Q: The target is the ribosomal silencing factor RsfS: MEINGEELARLITKAADDKKALDINILDLRGISILADYFVICSGKTEIQVKAIARAITGEVEEELDIELKRKEGMDQAKWVLLDYADVIVHIFQQEEREFYELERLWGDAKEVTWES

The starting minibinder is: MSEEEKEEIEEKLIEEAYKLIKKFQKAVRENSSEEEIREIVEEILKVIEKMEPESREFFKRLLRLLLDKYQ

Predicted complex (target, then binder):
């Protein structure tokens, strides 16, 4: 079954939320960045939680969809884990790293997608 | 140099890197020449090299992602 990028971002967000990820944000980058159609950005308090969030996302996507993970980076240190699903890129930070770098400011013009019900 | 002074210098380098990365993204959107884009990348690399090792690795990863998606 094929889904669009927003649907994928929402499924990823649900998986992250199930693992108690913090500050989950979906950014709509269409027309703004060459990187992806959407970013999903979230945080964990610890290396262990960041790894757990990453595994929950990859497991859910693999279980529910036939979408290839193009790139996975940062699992060793788990300060910044990147999961590249082409149309959607997931960024999972330890809180301290997210607060220090504030990567999101590169896309301050992006629309935030409401995901909580 | 104090720890506070080191952090302020690092924050300024990070700000400069983001400014240049925004310039890179704008140049790509506007179909600027390969030479102009290369010059911006060289500027980014110069700023990154002044950073502490951890920040340097962070921005190298970001730049690599941008370059991979560019072409």
């Amino acid at each position: 079954m094929e889904i669009n990028g927003e649907e994928l971002a929402r499924l990823i967000t649900k998986a992250a939320d199930d693992k108690k990820a913090l500050d989950i944000n979906i950014l709509d980058l269409r027309g703004i960045s060459i990187l992806a159609d959407y970013f999903v950005i979230c945080s964990g308090k610890t290396e262990i939680q960041v790894k757990a969030i990453a595994r929950a996302i990859t497991g859910e996507v693999e279980e529910e969809l036939d979408i290839e993970l193009k790139r996975k980076e940062g699992m060793d240190q788990a300060k910044w884990v990147l999961l590249d699903y082409a149309d959607v890129i997931v960024h999972i930070f330890q809180q301290e790293e997210r607060e220090f770098y504030e990567l999101e400011r590169l896309w301050g013009d992006a629309k935030e997608v409401t995901w909580e019900s | 140099m104090s720890e506070e002074e080191k952090e302020e210098i690092e924050e300024k380098l990070i700000e400069e890197a983001y400014k240049l990365i925004k310039k890179f993204q704008k140049a790509v959107r506007e179909n600027s020449s390969e030479e102009e884009i290369r010059e911006i990348v060289e500027e980014i690399l110069k700023v990154i090299e002044k950073m502490e090792p951890e920040s340097r690795e962070f921005f190298k990863r970001l730049l690599r992602l941008l370059l991979d998606k560019y072409q």

A: Every structure and outcome here comes from a computed prediction of the interface, not from measurement.

Q: The first step is p.Ile14Val + p.Phe58Pro + p.Arg61Ile. In the binder, Ile14 touches target Phe100 and Tyr101, Phe58 nestles against Trp80, Phe93, Tyr101 and Leu103, and Arg61 engages Glu73 and Trp80. What happens?

A: It comes out far behind in the prediction. Val14 keeps its partners, but Pro58 reaches only Trp80 and Ile61 forfeits the Glu73 salt bridge. Proline probably costs aromatic packing and strains the third helix.

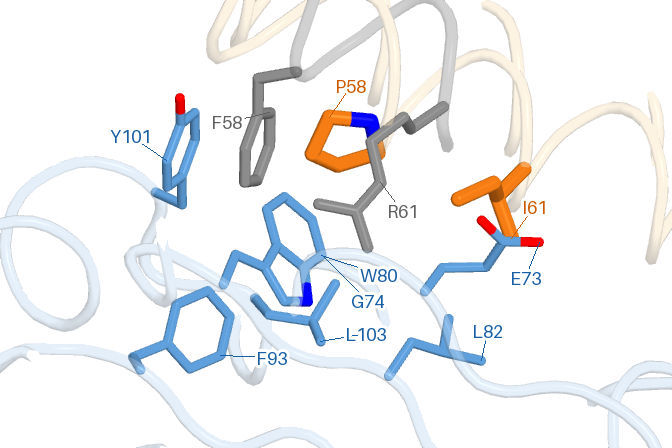
Swaps p.Arg61Ile + p.Phe58Pro near target Glu73 and Trp80, with old side chains gray, new ones orange and target residues blue. In every panel, a dashed line is a polar contact in that particular model; the text counts only contacts that most of the models share.

Q: What about p.Lys22Arg + p.Gln25Ser + p.Arg56Lys? Lys22 rests on target Leu106, Gln25 hydrogen-bonds to Ser33 and Trp107, and Arg56 has no stable partner.

A: This underperforms in silico. Arg22 bonds to the target's Arg105 backbone, while Ser25 and Lys56 hold nothing. Serine may be too short to replace glutamine.

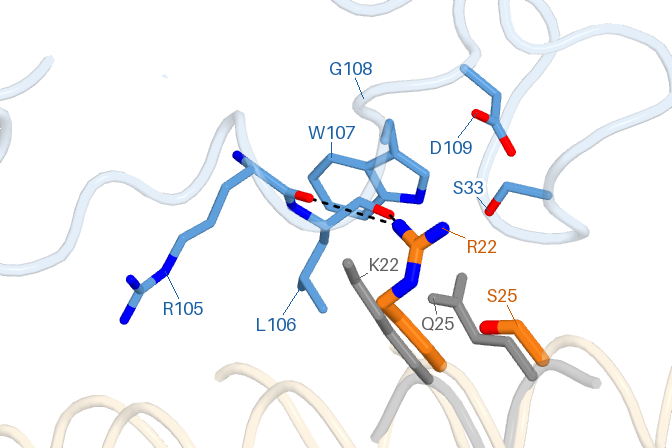
Swaps p.Lys22Arg + p.Gln25Ser near target Ser33, Leu106 and Trp107.

Q: And p.Tyr18Leu + p.Phe58Pro + p.Arg61Ile? Tyr18 bonds to the target's Tyr101 backbone and lies against Leu103, Arg105 and Leu106; the other two share Trp80.

A: It is computed to be strongly unfavorable. No reliable binding arrangement emerges, so contacts cannot explain it, though losing both aromatic rings is a plausible cause.

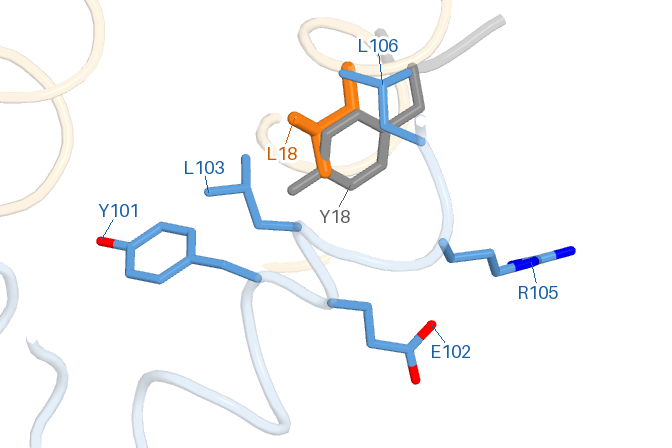
Swap p.Tyr18Leu beside target Tyr101, Leu103 and Leu106.

Q: Next is p.Ile21Tyr + p.Glu54Lys + p.Ser55Phe. Ile21 touches target Leu106, Glu54 pairs with Lys79, and Ser55 hydrogen-bonds to Tyr101.

A: The prediction puts it far behind. Tyr21 keeps Leu106, Lys54 switches to target Glu97, and Phe55 grazes Glu102. Binder Ile14 loses Phe100 and Tyr101, suggesting that added bulk disturbs the fit.

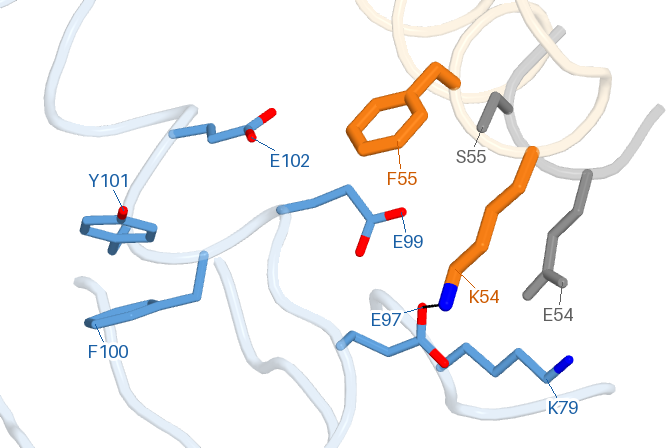
Swaps p.Glu54Lys + p.Ser55Phe near target Lys79, Glu97 and Tyr101.

Q: How does p.Glu11Ala + p.Lys22Arg + p.Phe58His fare? Glu11 lacks a partner, Lys22 touches target Leu106, and Phe58 sits in the aromatic patch around Trp80.

A: It underperforms badly in silico. Ala11 stays unengaged and Arg22 gains a salt bridge to target Asp109, but His58 loses Phe93 and Leu103. A smaller, more polar ring probably suits this hydrophobic patch poorly.

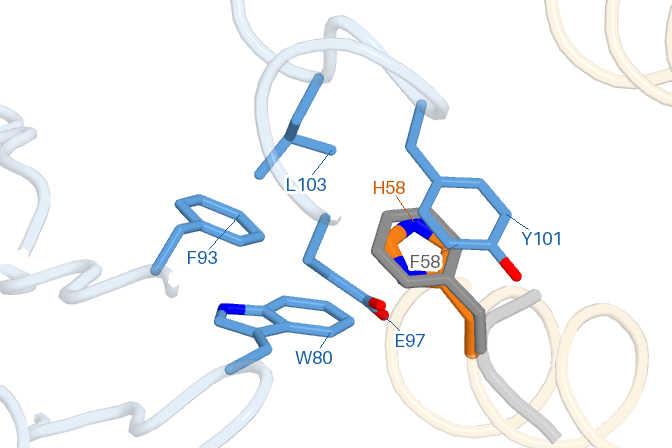
Swap p.Phe58His among target Trp80, Phe93 and Tyr101.

Q: And p.Glu11Lys + p.Lys22Arg + p.Phe59Met? Glu11 is free, Lys22 meets target Leu106, and Phe59 leans on Tyr101.

A: This comes out ahead in the prediction, and all three swaps enter the baseline. Lys11 and binder Glu7 now lie against target Phe100, Arg22 only brushes Arg105 and Leu106, and Met59 makes no lasting contact. Covering Phe100 may help, although no swap is isolated.

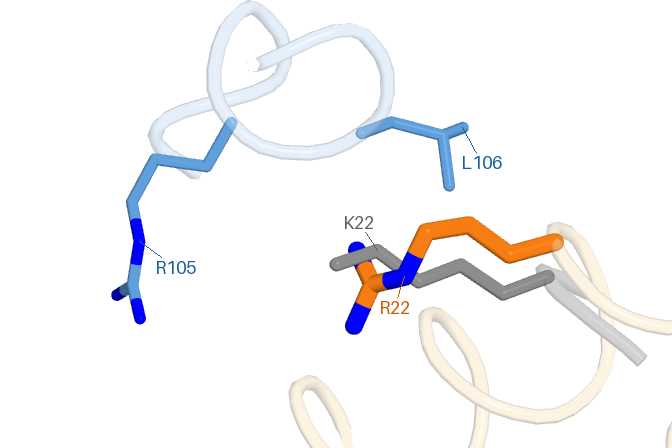
Swap p.Lys22Arg beside target Arg105 and Leu106.

Q: What of p.Glu15Phe + p.Tyr18Ile + p.Arg61Tyr? Glu15 grazes target Arg105, Tyr18 bonds to the Tyr101 backbone, and Arg61 holds Glu73 and Trp80.

A: In the prediction it falls far behind the baseline, with no dependable placement to inspect. Isoleucine cannot supply tyrosine's side-chain hydrogen bond, which may contribute.

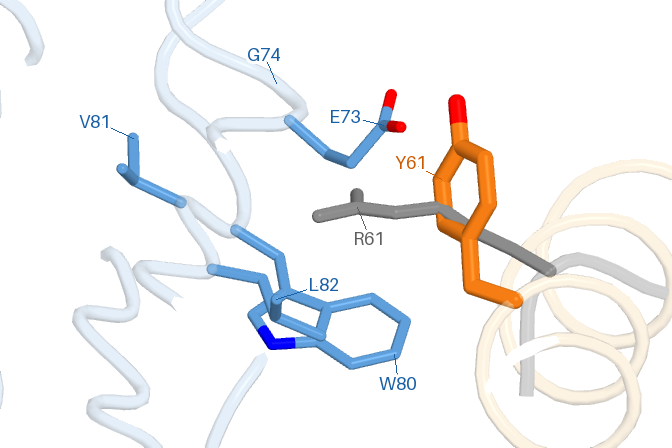
Swap p.Arg61Tyr near target Glu73, Trp80 and Leu82.

Q: Then p.Tyr18Asn + p.Phe24Asp + p.Arg29Val? Tyr18 covers target Leu103 and Leu106, Phe24 brushes Ile34, and Arg29 bonds to the Ile32 backbone.

A: The combination is computed to be very unfavorable. Its position on the target is uncertain, but trading large rings for small polar groups could remove packing both at the interface and within the binder.

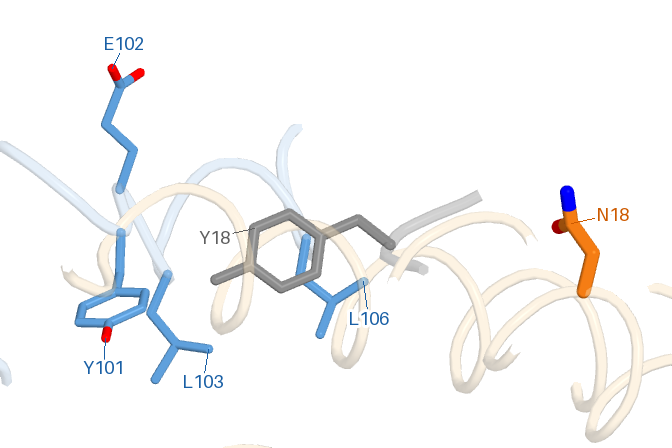
Swap p.Tyr18Asn, overlaid on the baseline's pose, near target Tyr101 and Leu106.

Q: How about p.Lys11Ala + p.Ser55Asp + p.Tyr70Val? Lys11 lies on target Phe100, Ser55 bonds to Tyr101, and Tyr70 skims Ile34.

A: It underperforms in silico. Asp55 and Val70 preserve those contacts, but Ala11 and binder Glu7 both lose Phe100, again suggesting that covering this ring matters.

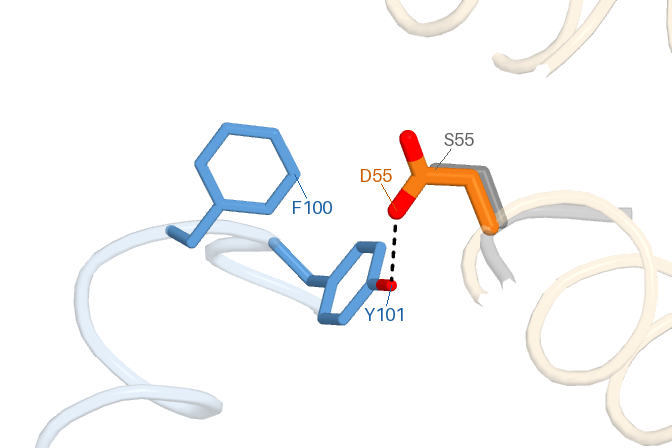
Swap p.Ser55Asp beside target Phe100 and Tyr101.

Q: And p.Glu7Arg + p.Arg29Asp + p.Arg61Val? Glu7 touches target Phe100, Arg29 bonds to the Ile32 backbone, and Arg61 engages Glu73 and Trp80.

A: This step outperforms the baseline in silico and replaces it. Arg7 keeps Phe100 and adds a salt bridge to target Glu96, Asp29 disengages, and Val61 retains only Trp80 packing. Binder Arg22 gains target Trp107 and Asp109. The new charge pairs may outweigh the lost bonds, but the swaps share the credit.

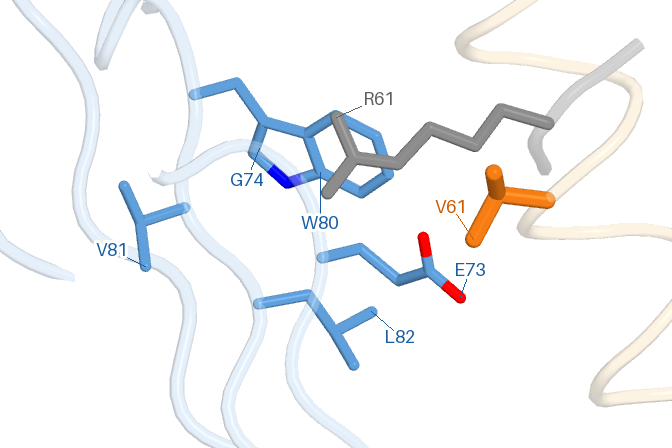
Swap p.Arg61Val near target Glu73 and Trp80.

Q: Next is p.Gln25Asp + p.Asp29Met + p.Glu57Lys. Gln25 lies along the target's Ile32 to Ile34 loop, bonding to its backbone; the others have no steady partners.

A: It comes out behind in the prediction. Asp25 bonds to target Ser33 and the Ile34 backbone, Met29 settles against the loop, and Lys57 stays free. With these gains, the contacts do not explain the decline.

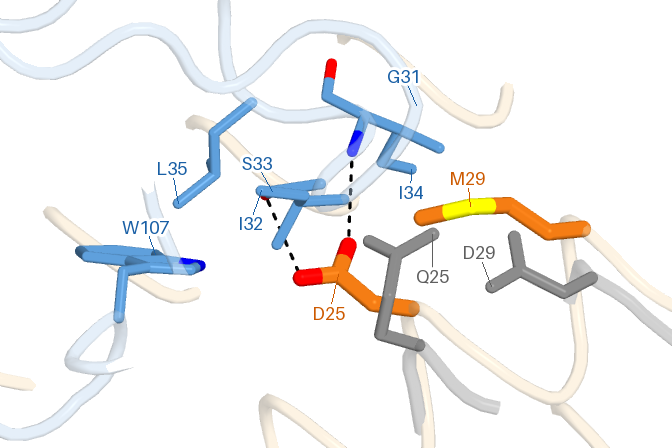
Swaps p.Gln25Asp + p.Asp29Met along target Ile32, Ser33 and Ile34.

Q: What about p.Arg7Lys + p.Phe58Thr + p.Leu62His? Arg7 meets target Glu96 and Phe100, Phe58 fills the aromatic patch, and Leu62 grazes Leu35, His91 and Leu103.

A: These are computed to be highly unfavorable together. Lys7 keeps only Glu96, Thr58 and His62 touch only target Trp80, and binder Val61 loses that ring. Thinner hydrophobic packing is a likely cause.

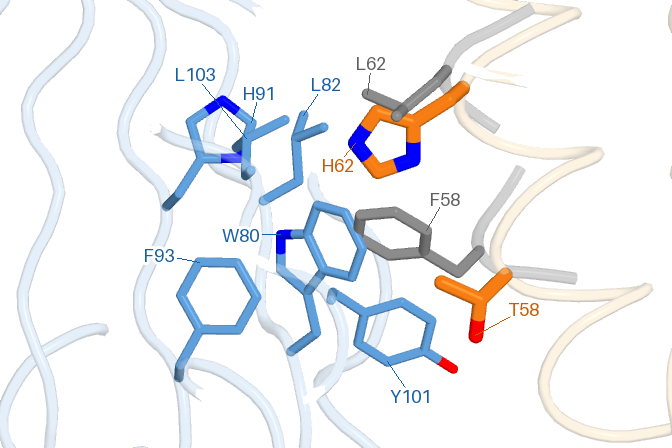
Swaps p.Phe58Thr + p.Leu62His among target Trp80, Phe93 and Tyr101.

Q: And p.Glu10Thr + p.Arg22Val + p.Val28Ala? Glu10 touches target Phe100, Arg22 holds Leu106, Trp107 and Asp109, and Val28 skims Ile34.

A: The prediction places it behind. Thr10 keeps Phe100, Ala28 touches nothing steadily, and Val22 merely brushes Leu106. Losing arginine's reach and charge probably contributes.

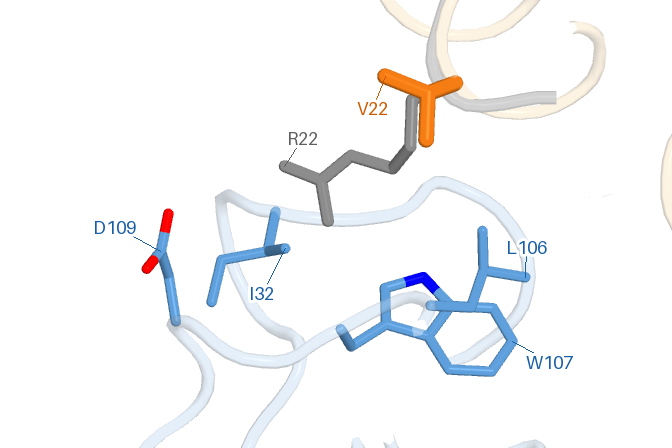
Swap p.Arg22Val near target Leu106, Trp107 and Asp109.

Q: How does p.Arg22Trp + p.Leu62Val + p.Leu65Tyr do? Arg22 pairs with target Asp109, Leu62 makes glancing contacts, and Leu65 rests on Arg71, Leu82 and Ile89.

A: In silico, it underperforms by a wide margin. Tyr65 keeps its partners, Val62 meets target Trp80 and Leu103, and Trp22 holds only Leu106. The salt bridges to target Asp109 and Glu96 vanish, and extra bulk apparently cannot compensate.

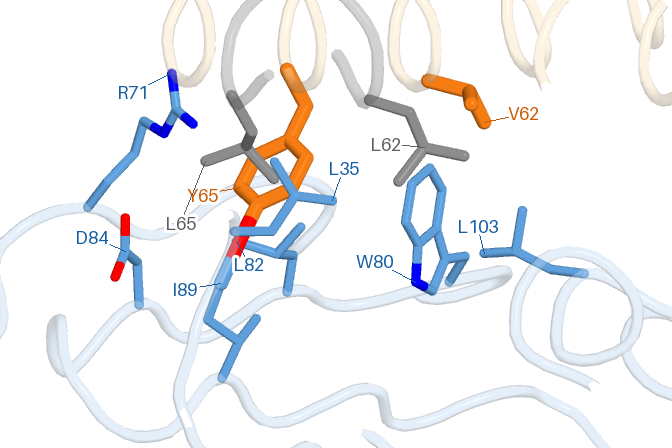
Swaps p.Leu65Tyr + p.Leu62Val near target Trp80, Leu82 and Ile89.

Q: Then p.Arg22Lys + p.Phe58Leu + p.Leu62Ala? Arg22 spans target Leu106, Trp107 and Asp109, Phe58 meets Trp80, Phe93 and Tyr101, and Leu62 lightly touches Leu103.

A: It comes out far behind in the prediction, without a trustworthy arrangement. The swaps preserve charge and hydrophobicity, but shrinking neighbors on one helix face may leave a gap.

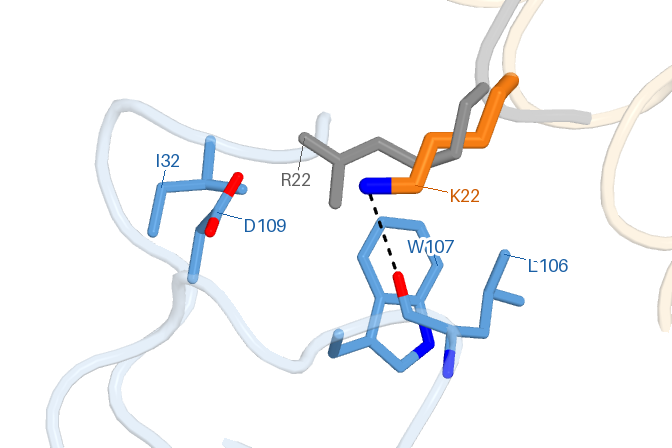
Swap p.Arg22Lys beside target Leu106, Trp107 and Asp109.

Q: What of p.Arg22Tyr + p.Gln25Leu + p.Val61Leu? Arg22 and Gln25 bond to the target backbone at Leu106 and Ile34, respectively, and Val61 touches Trp80.

A: This is computed to be strongly unfavorable. Leu61 adds contact with target Glu73, but Tyr22 only grazes Leu106, and Leu25 only Trp107. The first helix seems to lose its polar hold on these loops.

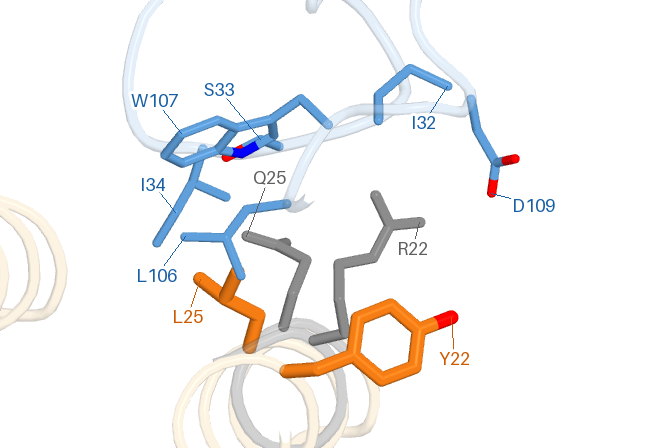
Swaps p.Arg22Tyr + p.Gln25Leu near target Ile34, Leu106 and Trp107.

Q: And p.Tyr18Ser + p.Arg22Gly + p.Lys69Arg? Tyr18 and Arg22 flank target Leu106, while Lys69 touches Ile34, Leu35 and the Ala86 backbone.

A: It underperforms heavily in silico. Arg69 gains a salt bridge to target Asp84, but Ser18 keeps only Leu106 and Gly22 disengages. Lost packing and bonds probably dominate, and glycine may also loosen the helix.

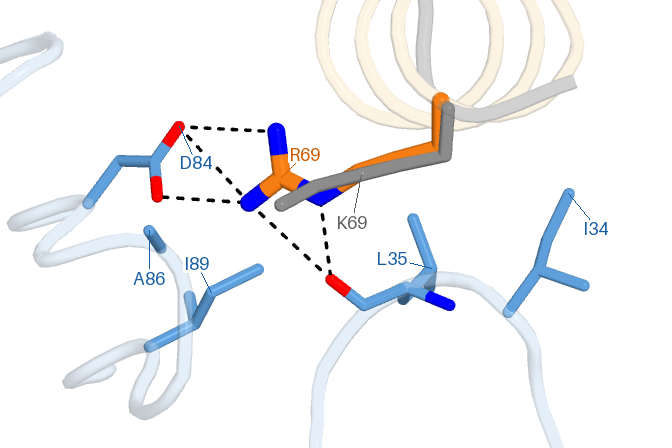
Swap p.Lys69Arg near target Leu35, Asp84 and Ala86.

Q: How about p.Arg7Tyr + p.Leu65His + p.Tyr70Phe? Arg7 meets target Glu96 and Phe100, Leu65 covers Arg71, Leu82 and Ile89, and Tyr70 skims Ile34.

A: The prediction leaves it far behind. Tyr7 loses Glu96, His65 trades Arg71 for a hydrogen bond to target Asp84, and Phe70 brushes Leu35. The missing salt bridge and a polar ring on a hydrophobic surface may both hurt.

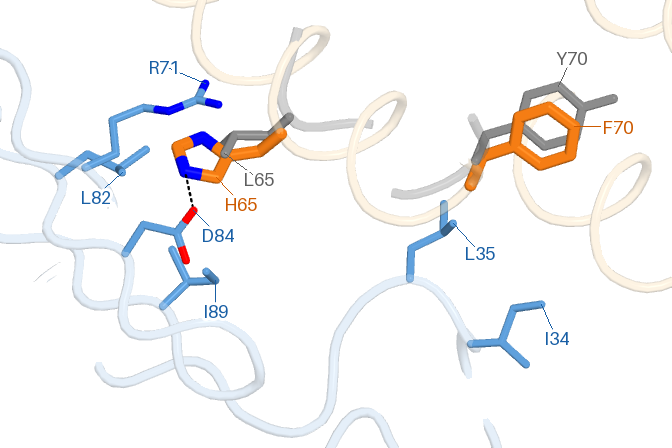
Swaps p.Leu65His + p.Tyr70Phe near target Leu35, Leu82 and Asp84.

Q: Which design is best overall?

A: The one carrying p.Glu7Arg + p.Glu11Lys + p.Lys22Arg + p.Arg29Asp + p.Phe59Met + p.Arg61Val, which comes out far ahead of the start in the prediction: MSEEEKREIEKKLIEEAYKLIRKFQKAVDENSSEEEIREIVEEILKVIEKMEPESREFMKVLLRLLLDKYQ

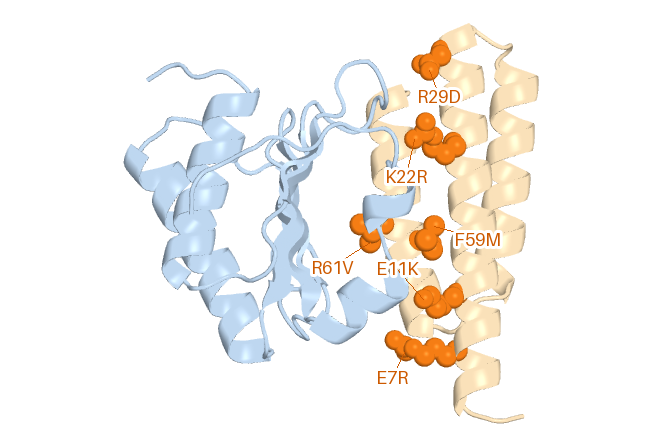
The final complex, with the target pale blue, the binder pale orange and changed side chains as orange spheres.

Q: What does this target want from a binder?

A: The predictions favor aromatic anchors: binder Phe58 against target Trp80, Phe93 and Tyr101, and binder Tyr18 across Leu103 and Leu106, bonded to the Tyr101 backbone. Aliphatic side chains extend that packing, with binder Val61 on Trp80 and binder Leu65 on Leu82 and Ile89.

Around this core, they favor long side chains that combine packing with polar bonds. The binder's Arg7, Lys11 and Arg22 pair with target Glu96, Glu102 and Asp109, the first two also covering Phe100, while binder Gln25 holds the Ile34 loop.

They disfavor shrinking the anchors, putting proline or glycine in the helices, and removing the positive charge at binder positions 7, 11 or 22. Because every step combines swaps, each single-position preference remains an inference.